# Redesigning a minibinder against a nitroreductase

The surface this binder covered, on a nitroreductase from Actinomycetes, was a mixture of loops, short stretches of strand and helix faces, with nonpolar patches lying among charged side chains. The binder was a helical miniprotein of 65 residues. All structures and binding outcomes here were computed, and none was measured.

Target sequence: MDWSRENAEQYMSSGGTEGTEMKGKPVVLLTTVGAKTGKLRKTPLMRVEHNGQYAIVASLGGAPKHPVWYHNVVKNPRVELQDGTVTGDYDAREVFGDEKAQWWERAVAAWPDYADYQQKTDREIPVFVLTPVG

Starting binder: DLEEVLNFFIEKLEESDEFMFYLSELMIEDFGEMAEEETDEEKKRKLKKFRKILEYKLKIKKEQQ

Backbone model:
Amino acid sequence: MDWSRENAEQYMSSGGTEGTEMKGKPVVLLTTVGAKTGKLRKTPLMRVEHNGQYAIVASLGGAPKHPVWYHNVVKNPRVELQDGTVTGDYDAREVFGDEKAQWWERAVAAWPDYADYQQKTDREIPVFVLTPVG
Amino acid sequence: DLEEVLNFFIEKLEESDEFMFYLSELMIEDFGEMAEEETDEEKKRKLKKFRKILEYKLKIKKEQQ
Repeated sequence: MDWSRENAEQYMSSGGTEGTEMKGKPVVLLTTVGAKTGKLRKTPLMRVEHNGQYAIVASLGGAPKHPVWYHNVVKNPRVELQDGTVTGDYDAREVFGDEKAQWWERAVAAWPDYADYQQKTDREIPVFVLTPVG
Repeated sequence: DLEEVLNFFIEKLEESDEFMFYLSELMIEDFGEMAEEETDEEKKRKLKKFRKILEYKLKIKKEQQ
């Protein structure tokens, strides 16, 4: 996958010790299965973690449409997540209501610009919670 | 609407932010994946065109750094 060739290559080739930050904030590497193509796609996302669970936020910087990875996760919710040197499989679950509000607060604490992104778009920015497989 | 998405990224690239370079690369890949999955030839051609436009704008902006 070639989202940001340099960043993704450093993250993977270093085993999670380089290329792991964006503007000084930690990044995770999400791997999804293309909904129709079946091809693996790697997407760096801001790290939002709480007690072994993660949130992935489909903000696309406040763009007016969901990123393609959102649709890929809806169709195949089993994903891989690399957090630094640790990689594991997770089941994704889209969250709503009070649970979404709680994770959204954690997301904004991790990357404050998320609040600005939501203000810039009419779409409700989706949030998935990733639970370790097991 | 695809035109709205493309215009969003073109406008944000003028801000010359490293994060927007990353988001633009993500959208370039999205246009490619959408084109691969699209069966309507007119829409497929449009997606390929939008991918090329965004690739060009990103390349020019990076060269200005």

Each round made several replacements in the parent, meaning the best design up to that point. Replacement positions always refer to the binder.

## The first two helices and the loop between them

Round 1 changed E to L at position 4, F to L at 9, E to I at 25 and L to D at 26. The variant's predicted binding fell far short of the parent's, and it had no reliable placement on the target. In the parent, F9 and L26 both rested on the target's L60. Shrinking one and putting a charge on the other may have spoiled that nonpolar contact.

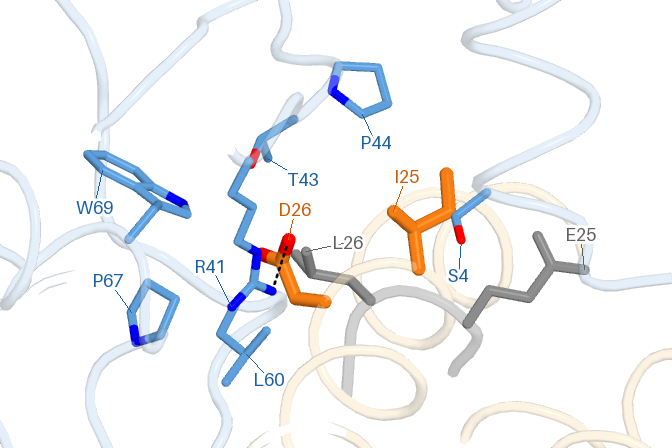
L to D at 26 and E to I at 25 near target S4, T43 and L60, with old side chains gray, new ones orange and target residues blue. In every panel, a dashed line is a polar contact in that particular model; the text counts only contacts that most of the models share.

Round 2 changed D to E at position 17, Y to Q at 22, D to L at 30 and E to D at 37. Against the target, this variant was predicted to perform far worse than the parent, with no dependable pose. Glutamine lacked the ring that Y22 had laid against target W3, M22 and P44. Leucine could not reproduce D30's salt bridge to target R41 or its hydrogen bond to the backbone of target V68.

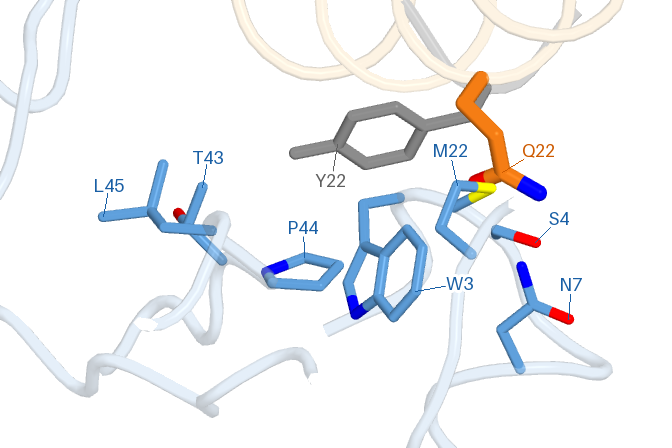
Y to Q at 22, overlaid on the parent's pose, with target W3, M22 and P44.

Round 3 changed D to E at position 1, E to W at 4, D to L at 30 and E to W at 37. One would expect this variant to bind far more weakly than the parent. The model could not place it confidently. Besides losing D30's polar group, it put bulky rings where glutamates had touched target P64 and K36, possibly crowding both ends of the interface.

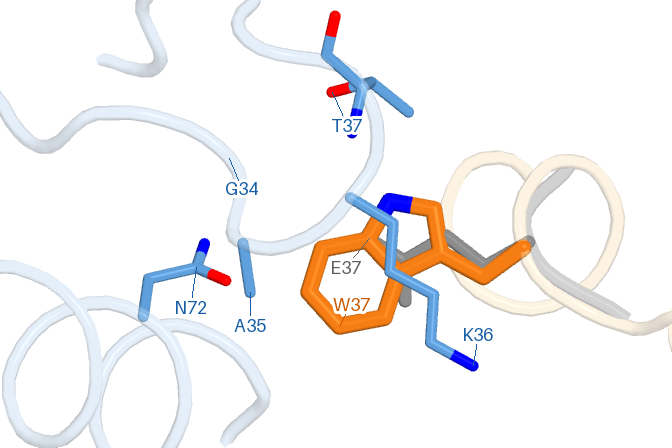
E to W at 37, overlaid on the parent's pose, with target K36 and T37.

Round 4 changed D to S at position 17 and E to M at 29. Its modelled binding underperformed the parent's. D17 had formed a salt bridge with target K23, and E29 one with target R41. Serine made no steady contact, and methionine only grazed target K42. Target R41 gained binder E36 as a partner but lost its bonds to binder L26 and D30, which suggested a net loss of polar pairing.

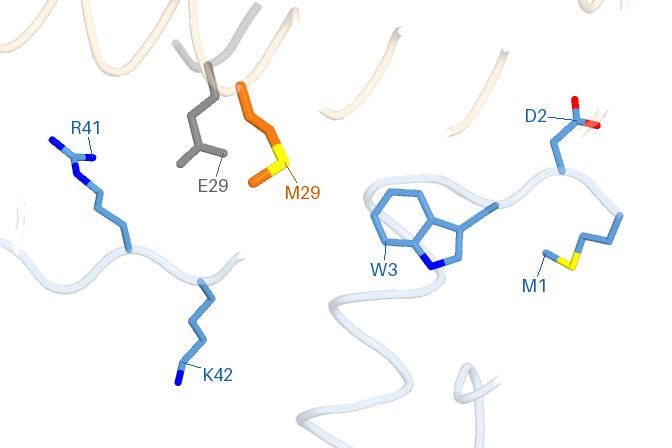
E to M at 29 beside target R41 and K42.

Round 5 changed L to P at position 23 and M to L at 34. Against the target, the variant was predicted to perform better than the parent, and it became the new parent. P23 kept the contact with target L60 and added target G61, while L34 sat on target V68 as methionine had. Proline is often tolerated near the start of a helix, and its compact ring may have suited this glycine-rich target loop. Neither replacement was isolated, and the gain came despite D17 losing target K23 and F19 losing target M22 and W111.

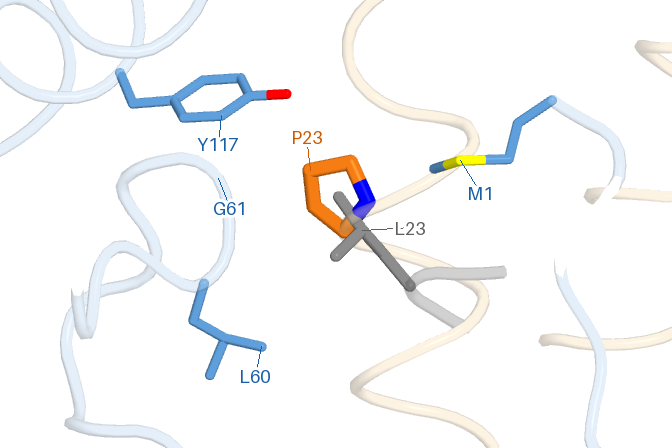
L to P at 23 beside target L60, G61 and Y117.

## Helix 2 along target R41 and V68

Round 6 changed E to A at position 33 and E to Q at 37. One would expect much weaker binding than the parent's, and no convincing pose emerged. E33 had lain against target R41 and V68, forming a salt bridge with the arginine and a hydrogen bond with target N72. Alanine was probably too short to cover that surface, and glutamine at 37 removed a negative charge near target K36.

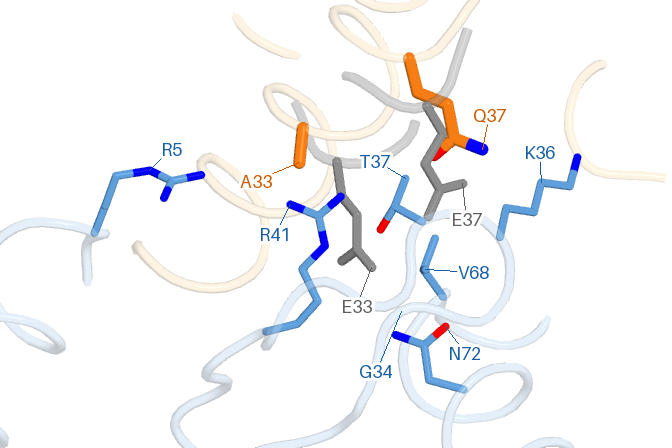
E to A at 33 and E to Q at 37, overlaid on the parent's pose, with target K36, R41 and V68.

Round 7 changed F to N at position 19 and E to Y at 33. Predicted binding underperformed the parent's by a wide margin, and the placement was uncertain. The pair removed the ring that had touched target Y117 and the charge that had paired with target R41. Without a trustworthy pose, there was no telling what the new side chains offered in return.

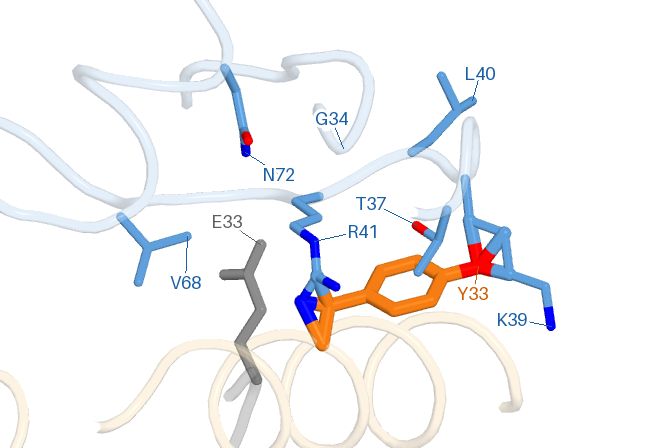
E to Y at 33 near target R41, V68 and N72.

Round 8 changed V to L at position 5, E to I at 25, D to N at 30 and E to Q at 36. Against the target, the variant fared far worse than the parent in prediction, without a settled pose. The parent's contacts at stake were V5 with target P64 and K65, E25 with target W3, and E36's salt bridge with target K39. D30 had accepted a hydrogen bond from the target's V68 backbone, something neutral asparagine generally does less strongly.

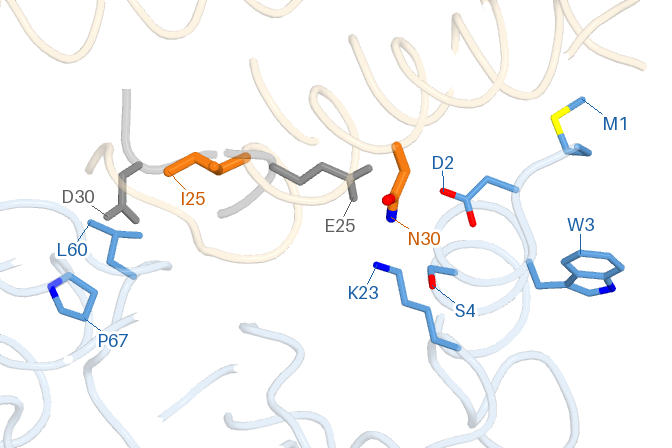
E to I at 25 and D to N at 30, with target W3, S4 and P67.

Round 9 changed E to P at position 4, Y to F at 22, E to D at 25 and E to Y at 33. One would expect it to bind far less tightly than the parent. No pose was credible. Phenylalanine preserved the ring at 22, but aspartate shortened the side chain that had packed on target W3 and hydrogen bonded to its backbone. That lost reach may have mattered, especially with the salt bridge from 33 to target R41 also gone.

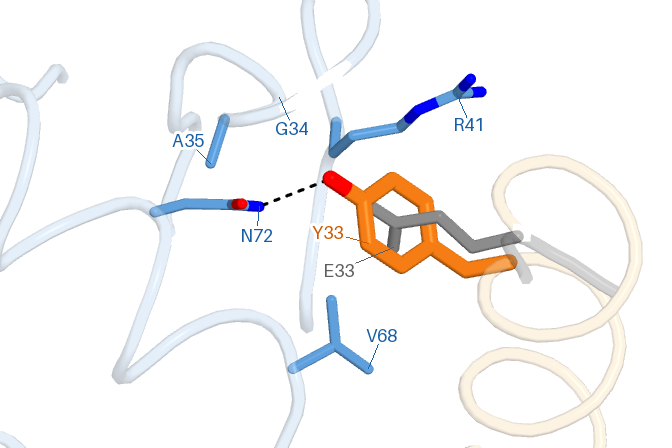
E to Y at 33 among target G34, R41, V68 and N72.

## The binder's aromatic residues and their neighbours

Round 10 changed E to D at position 4, F to I at 19, F to A at 21 and E to D at 37. Its computed binding lagged far behind the parent's, with no secure placement. All four side chains became smaller, so they may have fallen short of their respective target partners: P64, Y117, M1, and the pair K36 and T37.

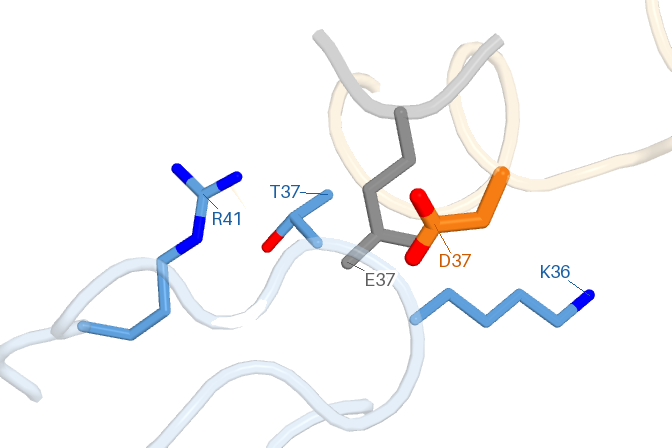
E to D at 37 near target K36, T37 and R41.

Round 11 changed F to K at position 8, F to Y at 19, L to Q at 26 and E to Q at 36. Against the target, it was predicted to perform far worse than the parent, and its pose was unresolved. F8 had lain across target G61, G62, A63 and P64, whose minimal side chains left room for a flat ring. A flexible, charged lysine seemed a poor substitute. Glutamine also brought polarity to where L26 had met target L60 and W69.

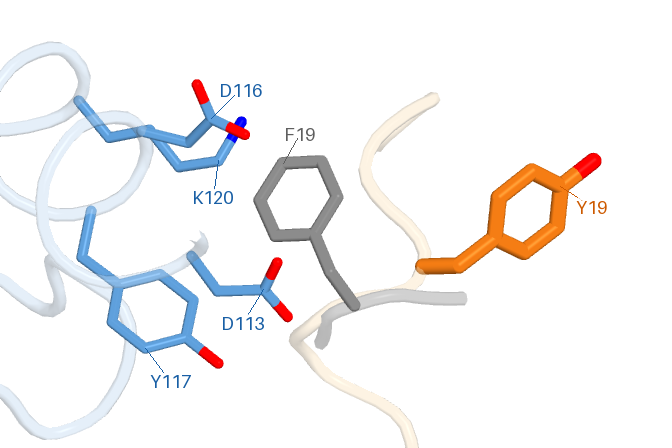
F to Y at 19, overlaid on the parent's pose, with target D113, D116 and Y117.

Round 12 changed F to K at position 8, E to V at 25, E to Q at 33 and E to Y at 36. One would expect far weaker binding than the parent's, and the model found no reliable arrangement. The ring at 8 was missing again, as were the charges that had paired with target R41 and K39. Valine also had less reach toward target W3.

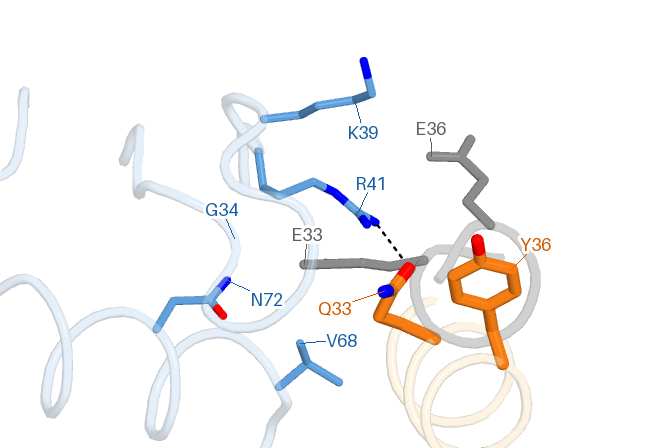
E to Q at 33 and E to Y at 36 near target K39, R41 and N72.

Round 13 changed D to S at position 1, F to V at 19, F to K at 21 and L to F at 34. Predicted binding badly underperformed the parent's, with the pose in doubt. D1 had hardly reached target K65. Likelier causes were the lost rings against target Y117 and M1, or extra bulk against target V68.

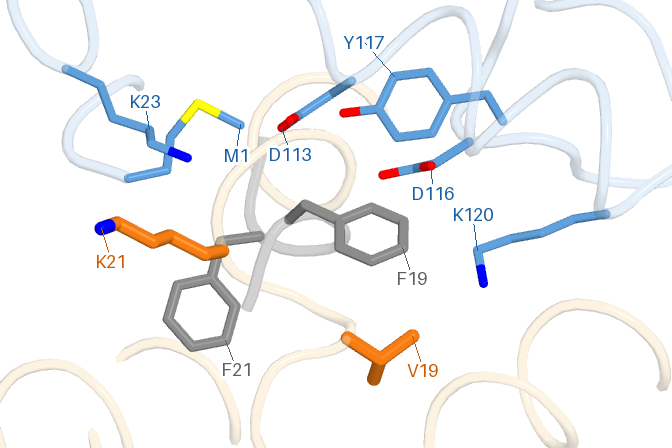
F to V at 19 and F to K at 21, overlaid on the parent's pose, with target M1 and Y117.

## Contacts with the target's backbone and N terminus

Round 14 changed F to M at position 21 and D to A at 30. Against the target, the modelled variant did far worse than the parent and could not be confidently placed. Methionine kept position 21 nonpolar near target M1, whereas alanine's side chain could not hydrogen bond to the target's V68 backbone. That made D30 the stronger suspect.

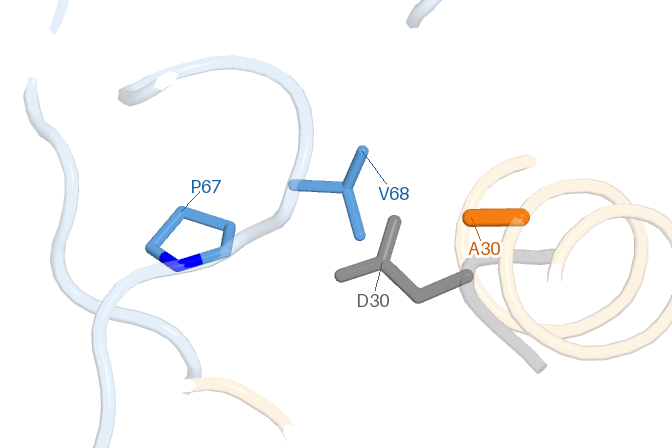
D to A at 30, overlaid on the parent's pose, with target P67 and V68.

Round 15 changed Y to F at position 22 and D to N at 30. One would expect this variant to bind far more weakly than the parent. Although both replacements nearly preserved shape, no firm pose remained. One removed a hydroxyl from the ring against target W3 and M22, and the other removed the charge beside the target's V68 backbone. The result hinted again that position 30 needed its carboxylate.

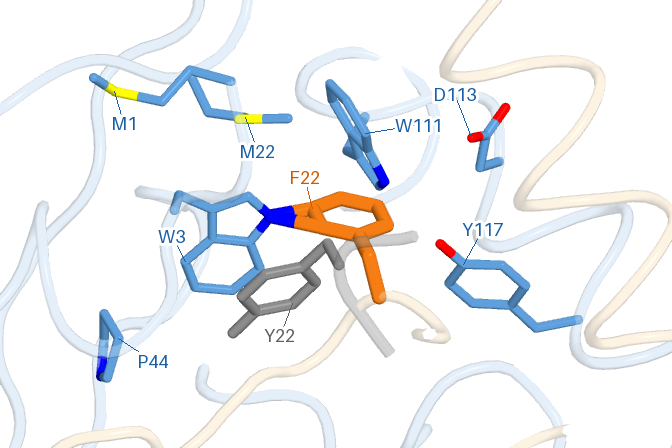
Y to F at 22 among target W3, M22 and P44.

## The edge facing target Y117 and K120

Round 16 changed F to N at position 8, K to H at 12, F to L at 21 and D to M at 30. Its predicted binding fell far below the parent's, without a believable pose. Histidine might have eased the repulsion between binder K12 and target K120. Any such benefit was apparently outweighed by the other changes, which included losing both F8's ring and D30's hydrogen bond.

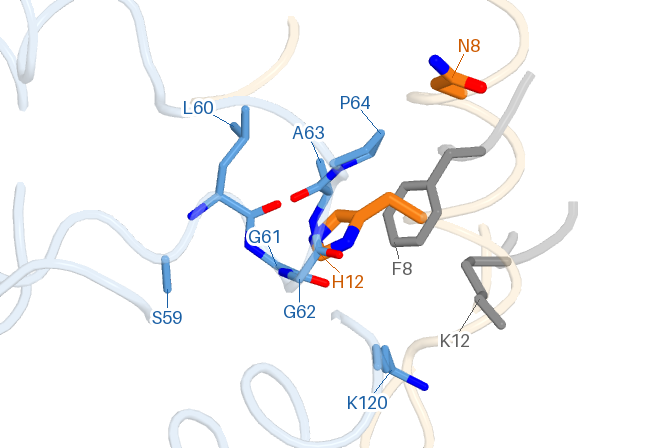
F to N at 8 and K to H at 12, overlaid on the parent's pose, with target G61, P64 and K120.

Round 17 changed F to N at position 19, Y to F at 22, E to M at 25 and E to Y at 33. Against the target, the variant was predicted to perform better than the parent, and it took over as parent.

F19 had touched only target Y117. N19 packed on target D113 and Y117, hydrogen bonded to target D116, and used its backbone to bond to Y117, so a small amide seemed to fit this polar edge. F22 kept target W3 and M22 and added P44. M25 gave up the hydrogen bond to target W3 but laid its long nonpolar chain along W3 and S4. Y33 still covered target R41 and V68, without the salt bridge or the bond to target N72. Elsewhere, E18 paired with target K23, K12 packed on target K120, and L26 moved from target L60 to P44.

The same replacements at 19 and 33 had fared very poorly in round 7. Adding those at 22 and 25 reversed the prediction, so the benefit appeared to depend on the combination.

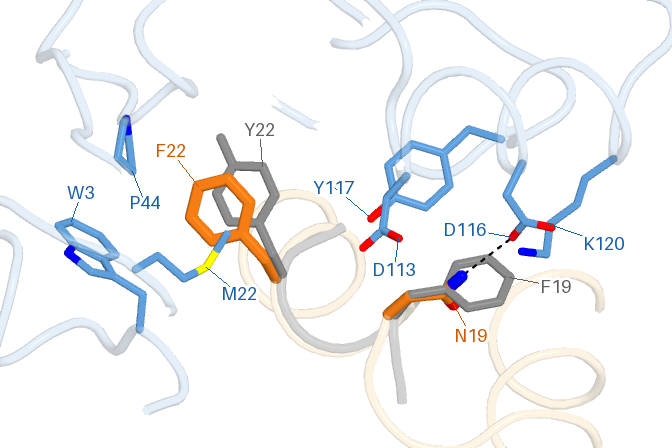
Y to F at 22 and F to N at 19, with target W3, M22, P44, D116 and Y117.

Round 18 changed E to P at position 4 and K to E at 12. One would expect this variant to bind about as tightly as the parent, which was therefore kept. E12 added a salt bridge to the existing packing on target K120, and E37 gained a hydrogen bond to target T37. However, P4 only brushed target P64, and M20 lost target K120. Gains and losses may have cancelled.

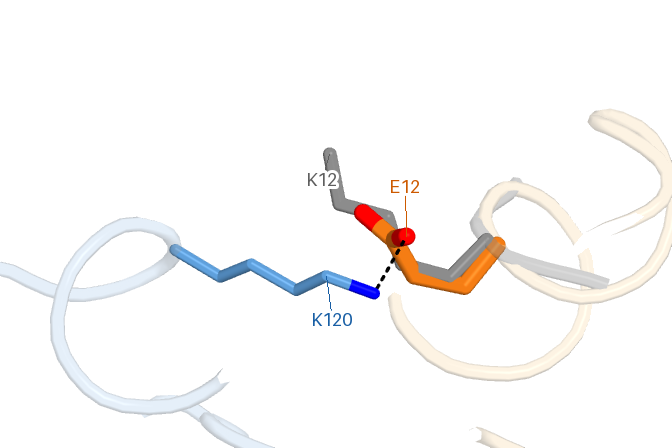
K to E at 12 beside target K120.

## The whole interface

The best design was the round 17 variant, carrying N19, F22, P23, M25, Y33 and L34. It was predicted to bind far better than the starting design, with a confidently modelled interface.

Final binder: DLEEVLNFFIEKLEESDENMFFPSMLMIEDFGYLAEEETDEEKKRKLKKFRKILEYKLKIKKEQQ

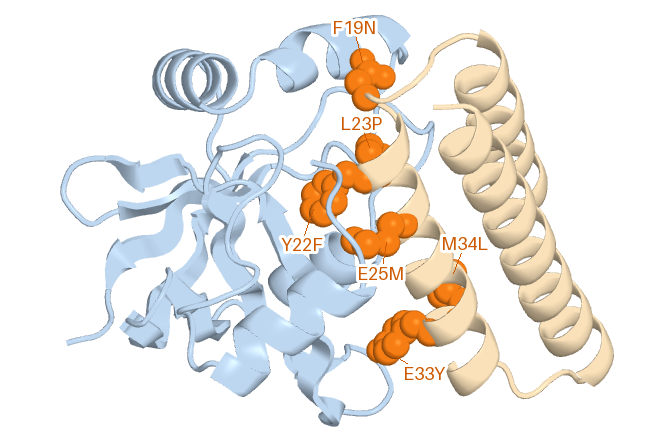
The final complex, with the target pale blue, the binder pale orange and side chains that differ from the start as orange spheres.

Because replacements always came in groups, the preferences at single positions remained inferences. The predictions favored a nonpolar cover for the target loop from L60 to P64: a flat ring at binder position 8, supported by V5, F9, P23 and M27. They also favored an aromatic ring at 22 and leucine at 26 around target P44, with a long nonpolar side chain at 25 along target W3. At the polar edge by target D116 and Y117, asparagine at 19 was favored, but only together with F22, M25 and Y33. Target V68 was best served by aspartate at 30 for its backbone, with Y33 and L34 packed around it.

The predictions argued most consistently against replacing D30 or F8, since every variant that did so fared far worse. Polar residues at 26 and shorter side chains at 25 or 33 also appeared only in much poorer designs. Salt bridges were a less dependable guide, as both improvements gave one up and the variant that added one to target K120 brought no predicted gain.